Design review of a minibinder against bacterial glutathione reductase

Target, bacterial glutathione reductase: MTDTYEQLKNLFEDEQTIDDLWDSGDIVWIDWREDDEDIISYFNDLLEERVEVQTIDNAKPYGPDIVLSKAGKQFQIPYGQEKDRDTTIKYFNDFVKEEYGVRWFVESLGDDTLGFIVLPAAEWQKLEDDFGEQTVRYYFAPIDLETKMFDLDVSEVSSLIELRAATKEVK

Starting binder: NEKLEFYIKKYPELKAAFEQFMKDPDNDADFDAGRELIKEIFPDKEDRQLYLRKKKKIADKEYSYREKVFRTGLEVLELLIKKLQ

All structures here were computed rather than measured, so every effect on binding is a prediction.

The first candidate changed the binder's Ala59 to Ser, Tyr65 to Ser and Arg66 to Tyr. It was expected to bind more tightly than the starting design. Ala59, in a loop, had only grazed target Asp111, and none of the new residues made a steady contact, so the gain had no clear local explanation. Elsewhere, binder Arg48 gained a salt bridge to target Glu34, while Phe31 lost its packing against target Trp32 and Arg33. This candidate became the baseline.

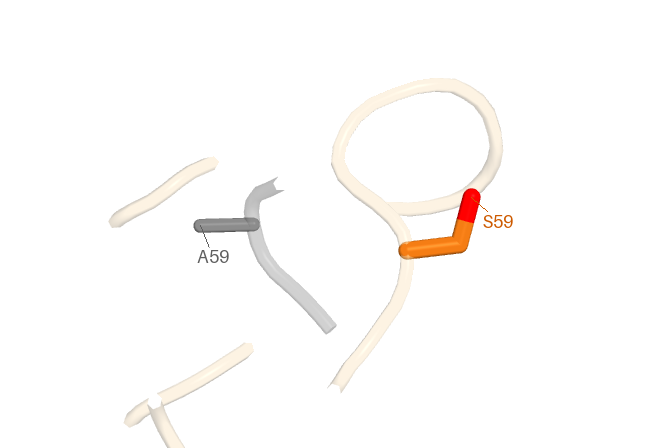
Ala59 to Ser, with the old binder laid onto the new pose, the old side chain gray and the new orange; target residues, otherwise blue, are too distant to appear. In every panel, a dashed line is a polar contact in that particular model; some don't hold up in repeat predictions, and the text doesn't count them.

Changing Lys15 to Glu in helix 1 and Leu80 to Tyr in helix 4 was likely a major setback. Neither residue had held a contact with the target, yet the variant could not be placed on it reliably. The contacts did not explain this, and the baseline stood.

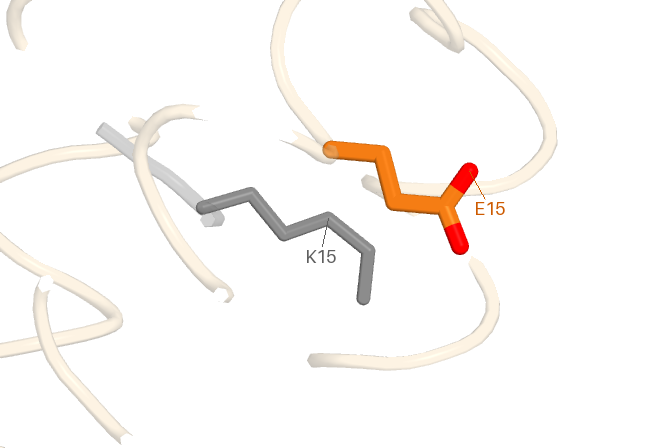
Lys15 to Glu, overlaid on the baseline pose, with no target residue nearby.

The candidate with Arg35 to Asp and Glu36 to Asp, both in helix 2, lost much of its predicted affinity. Arg35 had rested against target Arg33 despite their like charges, and Glu36 had no steady partner. No dependable pose emerged. Replacing a positive charge with a negative one near target Asp31 and Asp112 may have caused repulsion.

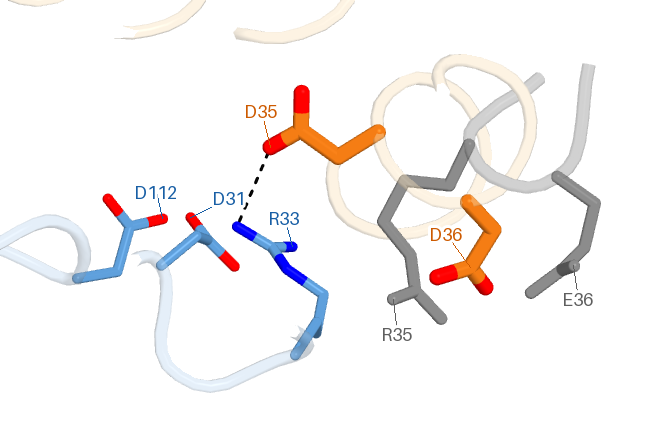
Arg35 to Asp and Glu36 to Asp, with target Asp31, Arg33 and Asp112.

In helix 3, Lys45 to Asp, Arg48 to Ile, Gln49 to Tyr and Arg53 to Tyr were together highly unfavorable for modelled binding. Lys45 and Arg48 had formed salt bridges with target Asp45 and Glu34, while Gln49 and Arg53 had hydrogen-bonded to the target backbone at Trp29 and Ser24. The variant's placement was uncertain, plausibly because so much polar pairing was disrupted at once.

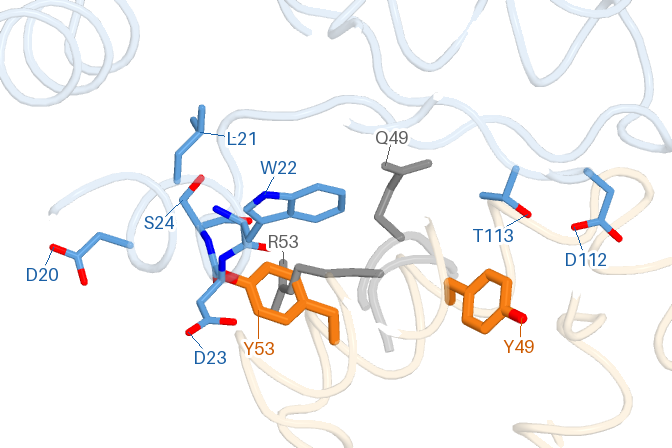
Arg53 to Tyr and Gln49 to Tyr, overlaid on the baseline pose, with target residues including Trp22, Asp23 and Ser24.

In silico, affinity fell far below the baseline with Lys39 to Ala, Arg48 to Lys, Leu52 to Met and Lys68 to Tyr. Ala39 gave up the salt bridge to target Asp35, and Lys48 paired with target Asp38 instead of Glu34. Met52 reached beyond target Trp29 to Ile30, Asp31 and Glu34, while Tyr68 only brushed target Asp112. The wider packing apparently could not make up for the lost or rearranged charges.

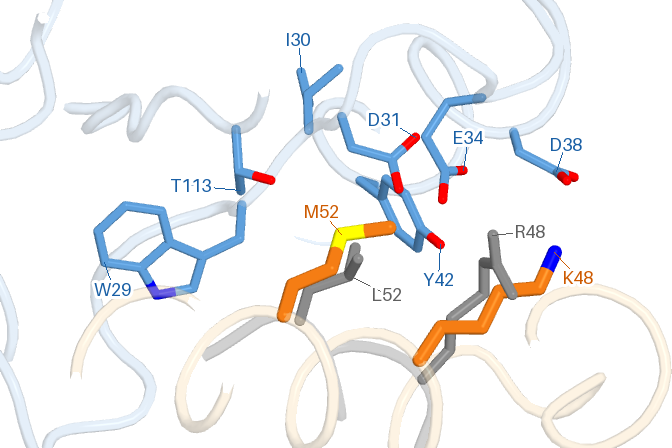
Leu52 to Met and Arg48 to Lys, with target residues including Trp29, Glu34 and Asp38.

Once Phe31 to Asn and Lys55 to Phe were introduced, the computed interaction weakened sharply, leaving no trustworthy pose. Phe31 had only skimmed target Arg33, but Lys55 had bridged target Asp31 and Asp112 and hydrogen-bonded to Thr113. A phenyl ring can do neither, making position 55 the likelier cause.

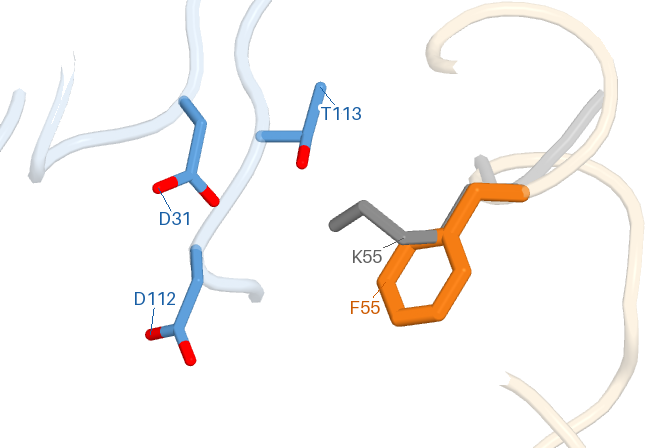
Lys55 to Phe, with target Asp31, Asp112 and Thr113.

A candidate combining Lys45 to Tyr, Arg48 to Phe, Leu52 to Tyr and Lys56 to Arg was expected to bind far more weakly than the baseline. Lys45, Arg48 and Lys56 had paired with target Asp45, Glu34 and Asp111, and Leu52 had lain against target Trp29. No convincing complex formed. The aromatic rings removed positive charge and may also have crowded this face of helix 3.

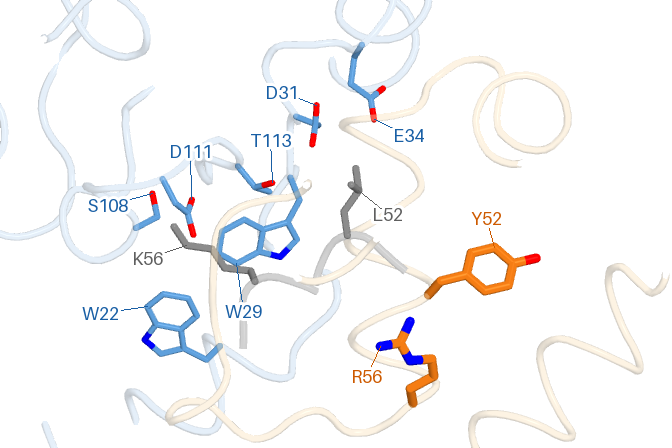
Lys56 to Arg and Leu52 to Tyr, overlaid on the baseline pose, with target residues including Trp22, Trp29 and Asp111.

The set of Leu50 to Phe, Lys56 to Ala, Glu62 to Pro and Glu78 to Asp was likely an improvement. Only position 56 touched the target steadily. Its lysine had bridged target Asp111, bonded to the backbone of Ser108 and Thr113, and lain against Trp22 and Trp29; alanine kept just the Trp29 contact. Meanwhile, binder Leu52 reached target Thr113 and binder Asp32 paired with target Arg33. A small side chain may have let the helix seat better, though no change was isolated. All four entered the baseline.

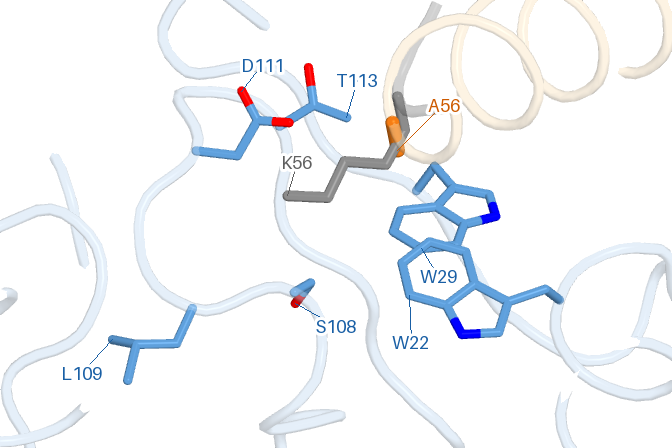
Lys56 to Ala, with target residues including Trp22, Trp29, Asp111 and Thr113.

The variant with Asp32 to Lys, Arg35 to Val, Arg53 to Tyr and Lys57 to Tyr lost a great deal of predicted affinity. Its pose shifted. Position 32 lost its salt bridge to target Arg33, position 35 those to Asp31 and Asp112, and position 57 that to Asp23. Tyr53 still lay against target Trp29 but lacked the backbone bond to Ser24, suggesting that aromatic packing was a poor substitute for polar contacts.

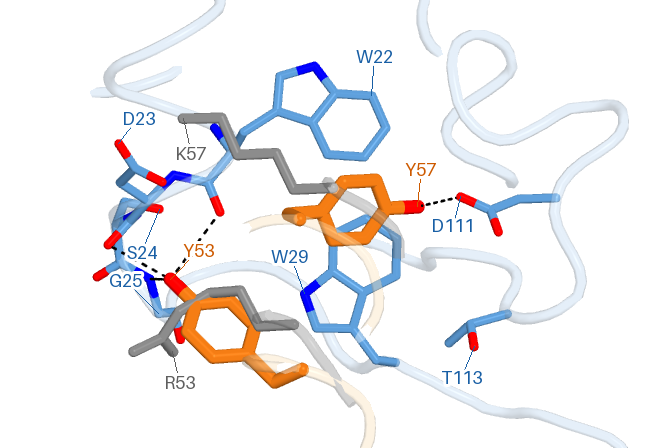
Arg53 to Tyr and Lys57 to Tyr, with target residues including Trp22, Asp23, Ser24 and Trp29.

Lys39 to Ser with Lys55 to Tyr was computed to be strongly unfavorable for binding, and the pose was unresolved. Neither new residue carried the charge that had tied Lys39 to target Asp35 and Lys55 to target Asp31 and Asp112. This echoed the earlier aromatic at position 55, again with a second change that could share the blame.

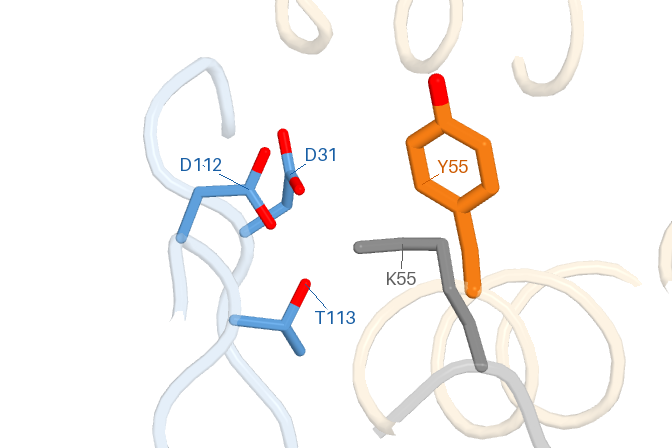
Lys55 to Tyr, overlaid on the baseline pose, with target Asp31, Asp112 and Thr113.

With Arg53 to Ile and Ala56 to Phe, modelled affinity declined steeply from the baseline, and the binder found no reliable placement. Both original residues had touched target Trp29. Isoleucine could not reproduce the arginine's bond to the backbone of target Ser24, and phenylalanine may have been too bulky for the alanine's space.

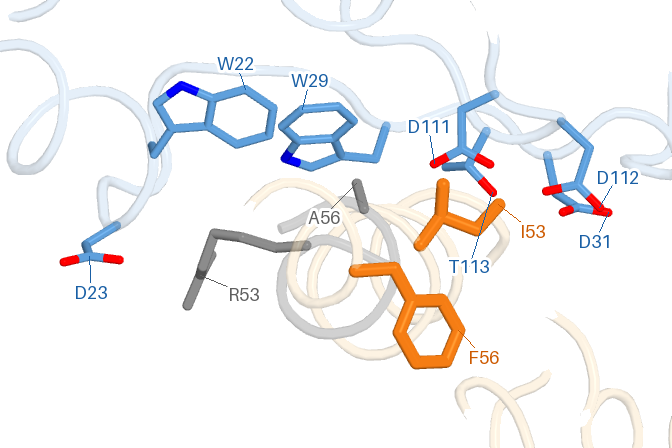
Arg53 to Ile and Ala56 to Phe, overlaid on the baseline pose, with target residues including Trp22, Asp23 and Trp29.

After Ala56 to Lys and Lys57 to Glu were introduced, the predicted interaction weakened greatly and its geometry became uncertain. Earlier baselines had accommodated Lys56, so suspicion fell on Glu57, which put a negative charge where lysine had paired with target Asp23 and leaned on Trp22.

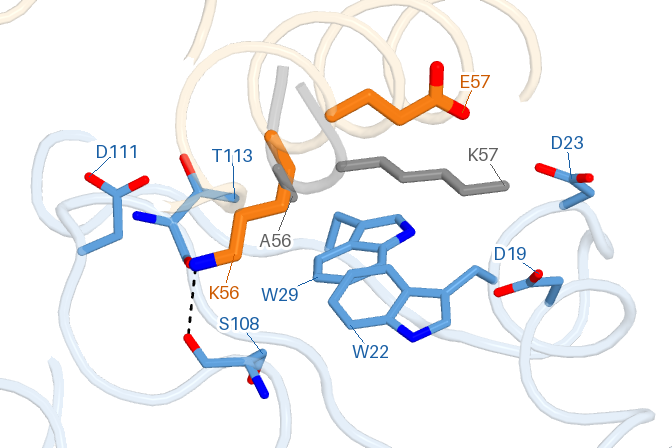
Ala56 to Lys and Lys57 to Glu, with target residues including Trp22, Asp23 and Asp111.

The candidate carrying Lys45 to Arg and Arg48 to Gly was expected to bind much less tightly than the baseline. Lys45 had engaged target Ser41, Tyr42 and Asp45, and Arg48 had bridged target Glu34 and Asp38. No credible pose remained. Glycine removed those bridges and may have loosened the helix, although a poor fit of Arg45 could not be excluded.

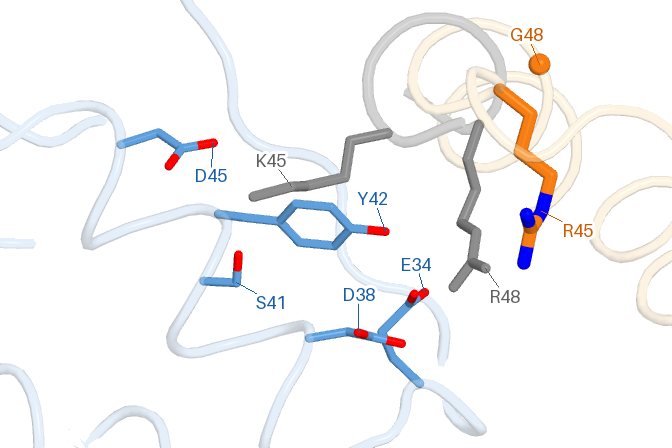
Lys45 to Arg and Arg48 to Gly, overlaid on the baseline pose, with target Glu34, Asp38, Ser41, Tyr42 and Asp45.

Gln49 to Ala with Leu52 to Phe was likely a severe setback. Both original residues had pressed against target Trp29, with Gln49 also bonding to its backbone and Leu52 touching target Thr113. The complex was poorly defined, perhaps because alanine dropped the hydrogen bond while the rigid phenyl ring fitted less well than leucine.

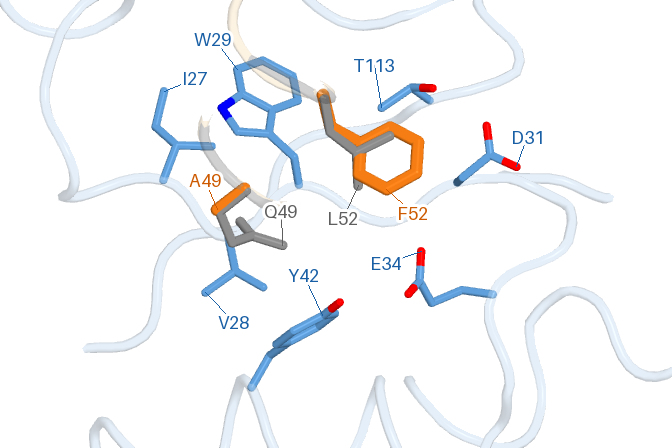
Leu52 to Phe and Gln49 to Ala, overlaid on the baseline pose, with target residues including Trp29, Tyr42 and Thr113.

In silico, Ile8 to Lys in helix 1 and Lys54 to Gln in helix 3 raised affinity far above the baseline. Neither position held a target contact before or after, so the effect was presumably indirect. Binder Phe31 regained its packing against target Trp32, Lys45 settled against target Asp45, and Arg48 gained a bridge to target Asp31, while Arg35 lost its bridges to target Asp31 and Asp112. Both changes were carried forward.

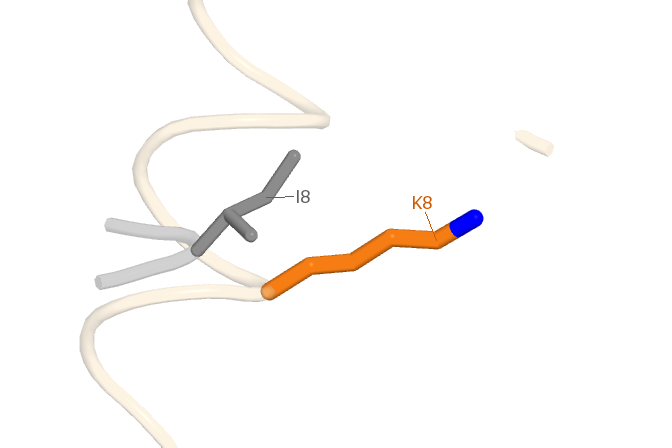
Ile8 to Lys, with no target residue close enough to show.

The variant with Phe31 to Pro, Arg53 to Leu, Ala56 to Pro and Lys57 to Gln suffered a large loss of predicted affinity and had no dependable pose. The replaced residues had contacted target Trp32, Ser24, Trp29 and Asp23, respectively. Beyond disturbing those contacts, the prolines may have distorted helices 2 and 3.

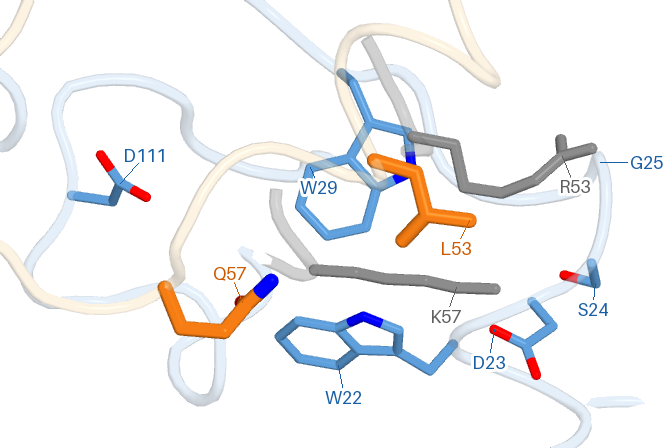
Arg53 to Leu and Lys57 to Gln, with target residues including Asp23, Ser24 and Trp29.

Lys45 to Ala, Arg53 to Leu, Ala56 to Ile and Lys57 to Asn were jointly very unfavorable for computed binding. The binder could not be positioned with any certainty. The new side chains could not supply the salt bridges to target Asp45 and Asp23 or the bond to Ser24, and isoleucine may have crowded target Trp29.

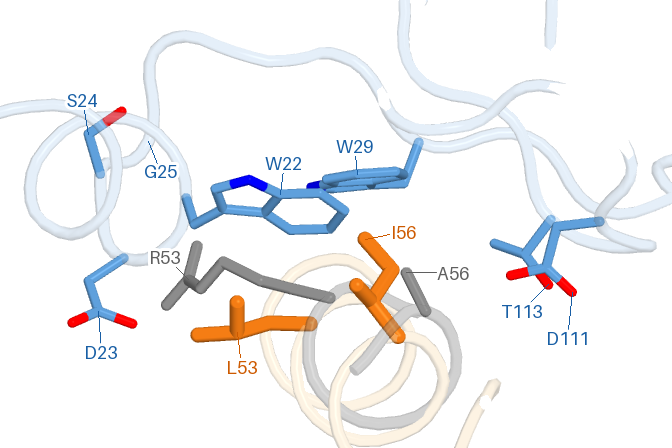
Arg53 to Leu and Ala56 to Ile, overlaid on the baseline pose, with target residues including Asp23, Trp29 and Thr113.

The best design carried Ile8 to Lys, Leu50 to Phe, Lys54 to Gln, Lys56 to Ala, Ala59 to Ser, Glu62 to Pro, Tyr65 to Ser, Arg66 to Tyr and Glu78 to Asp. It was predicted to bind far better than the start, through a confidently modelled interface.

Final binder: NEKLEFYKKKYPELKAAFEQFMKDPDNDADFDAGRELIKEIFPDKEDRQFYLRQKAKISDKPYSSYEKVFRTGLEVLDLLIKKLQ

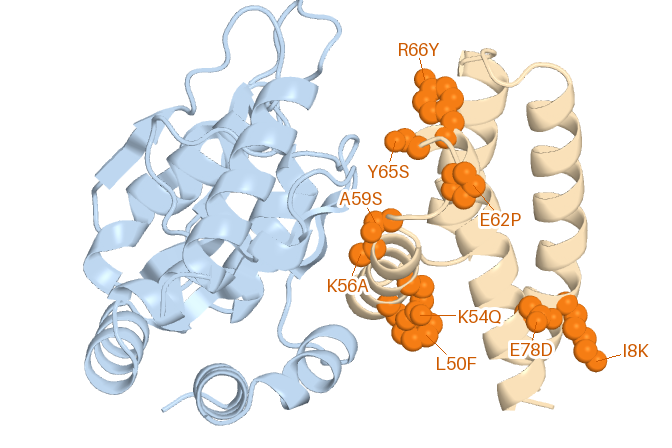
The final complex, with the target pale blue, the binder pale orange and side chains that differ from the start as orange spheres.

Overall, the predictions favored a binder that laid helix 3 across target Trp29 and met the surrounding acids with positive side chains. In the final model, binder Lys45 paired with target Asp45, Arg48 with Asp31 and Glu34, Lys55 with Asp31 and Asp112, and Lys57 with Asp23. Against target Trp29, the favored binder residues were long hydrogen-bonding side chains that reached the target backbone, Gln49 and Arg53, together with an aliphatic Leu52 and a small Ala56.

On the flanks, binder Lys39 paired with target Asp35, and Lys68 with Asp111 and Asp112. Binder Phe31, Ser65, Tyr66 and Val69 gathered around target Trp32. Ser59, Ser65 and Tyr66, which had no steady partners when introduced, ended up hydrogen-bonded to target Asp111, Asp112 and Arg33, respectively.

The predictions disfavored candidates that swapped the interface's basic residues for acidic or aromatic ones, enlarged Leu52 or Ala56, or put proline or glycine into the contacting helices. Since changes always came in groups, each preference remained an inference, and positions away from the interface also moved predicted binding strongly in both directions. What the models favored most consistently was compact packing on target Trp29, ringed by positive charge.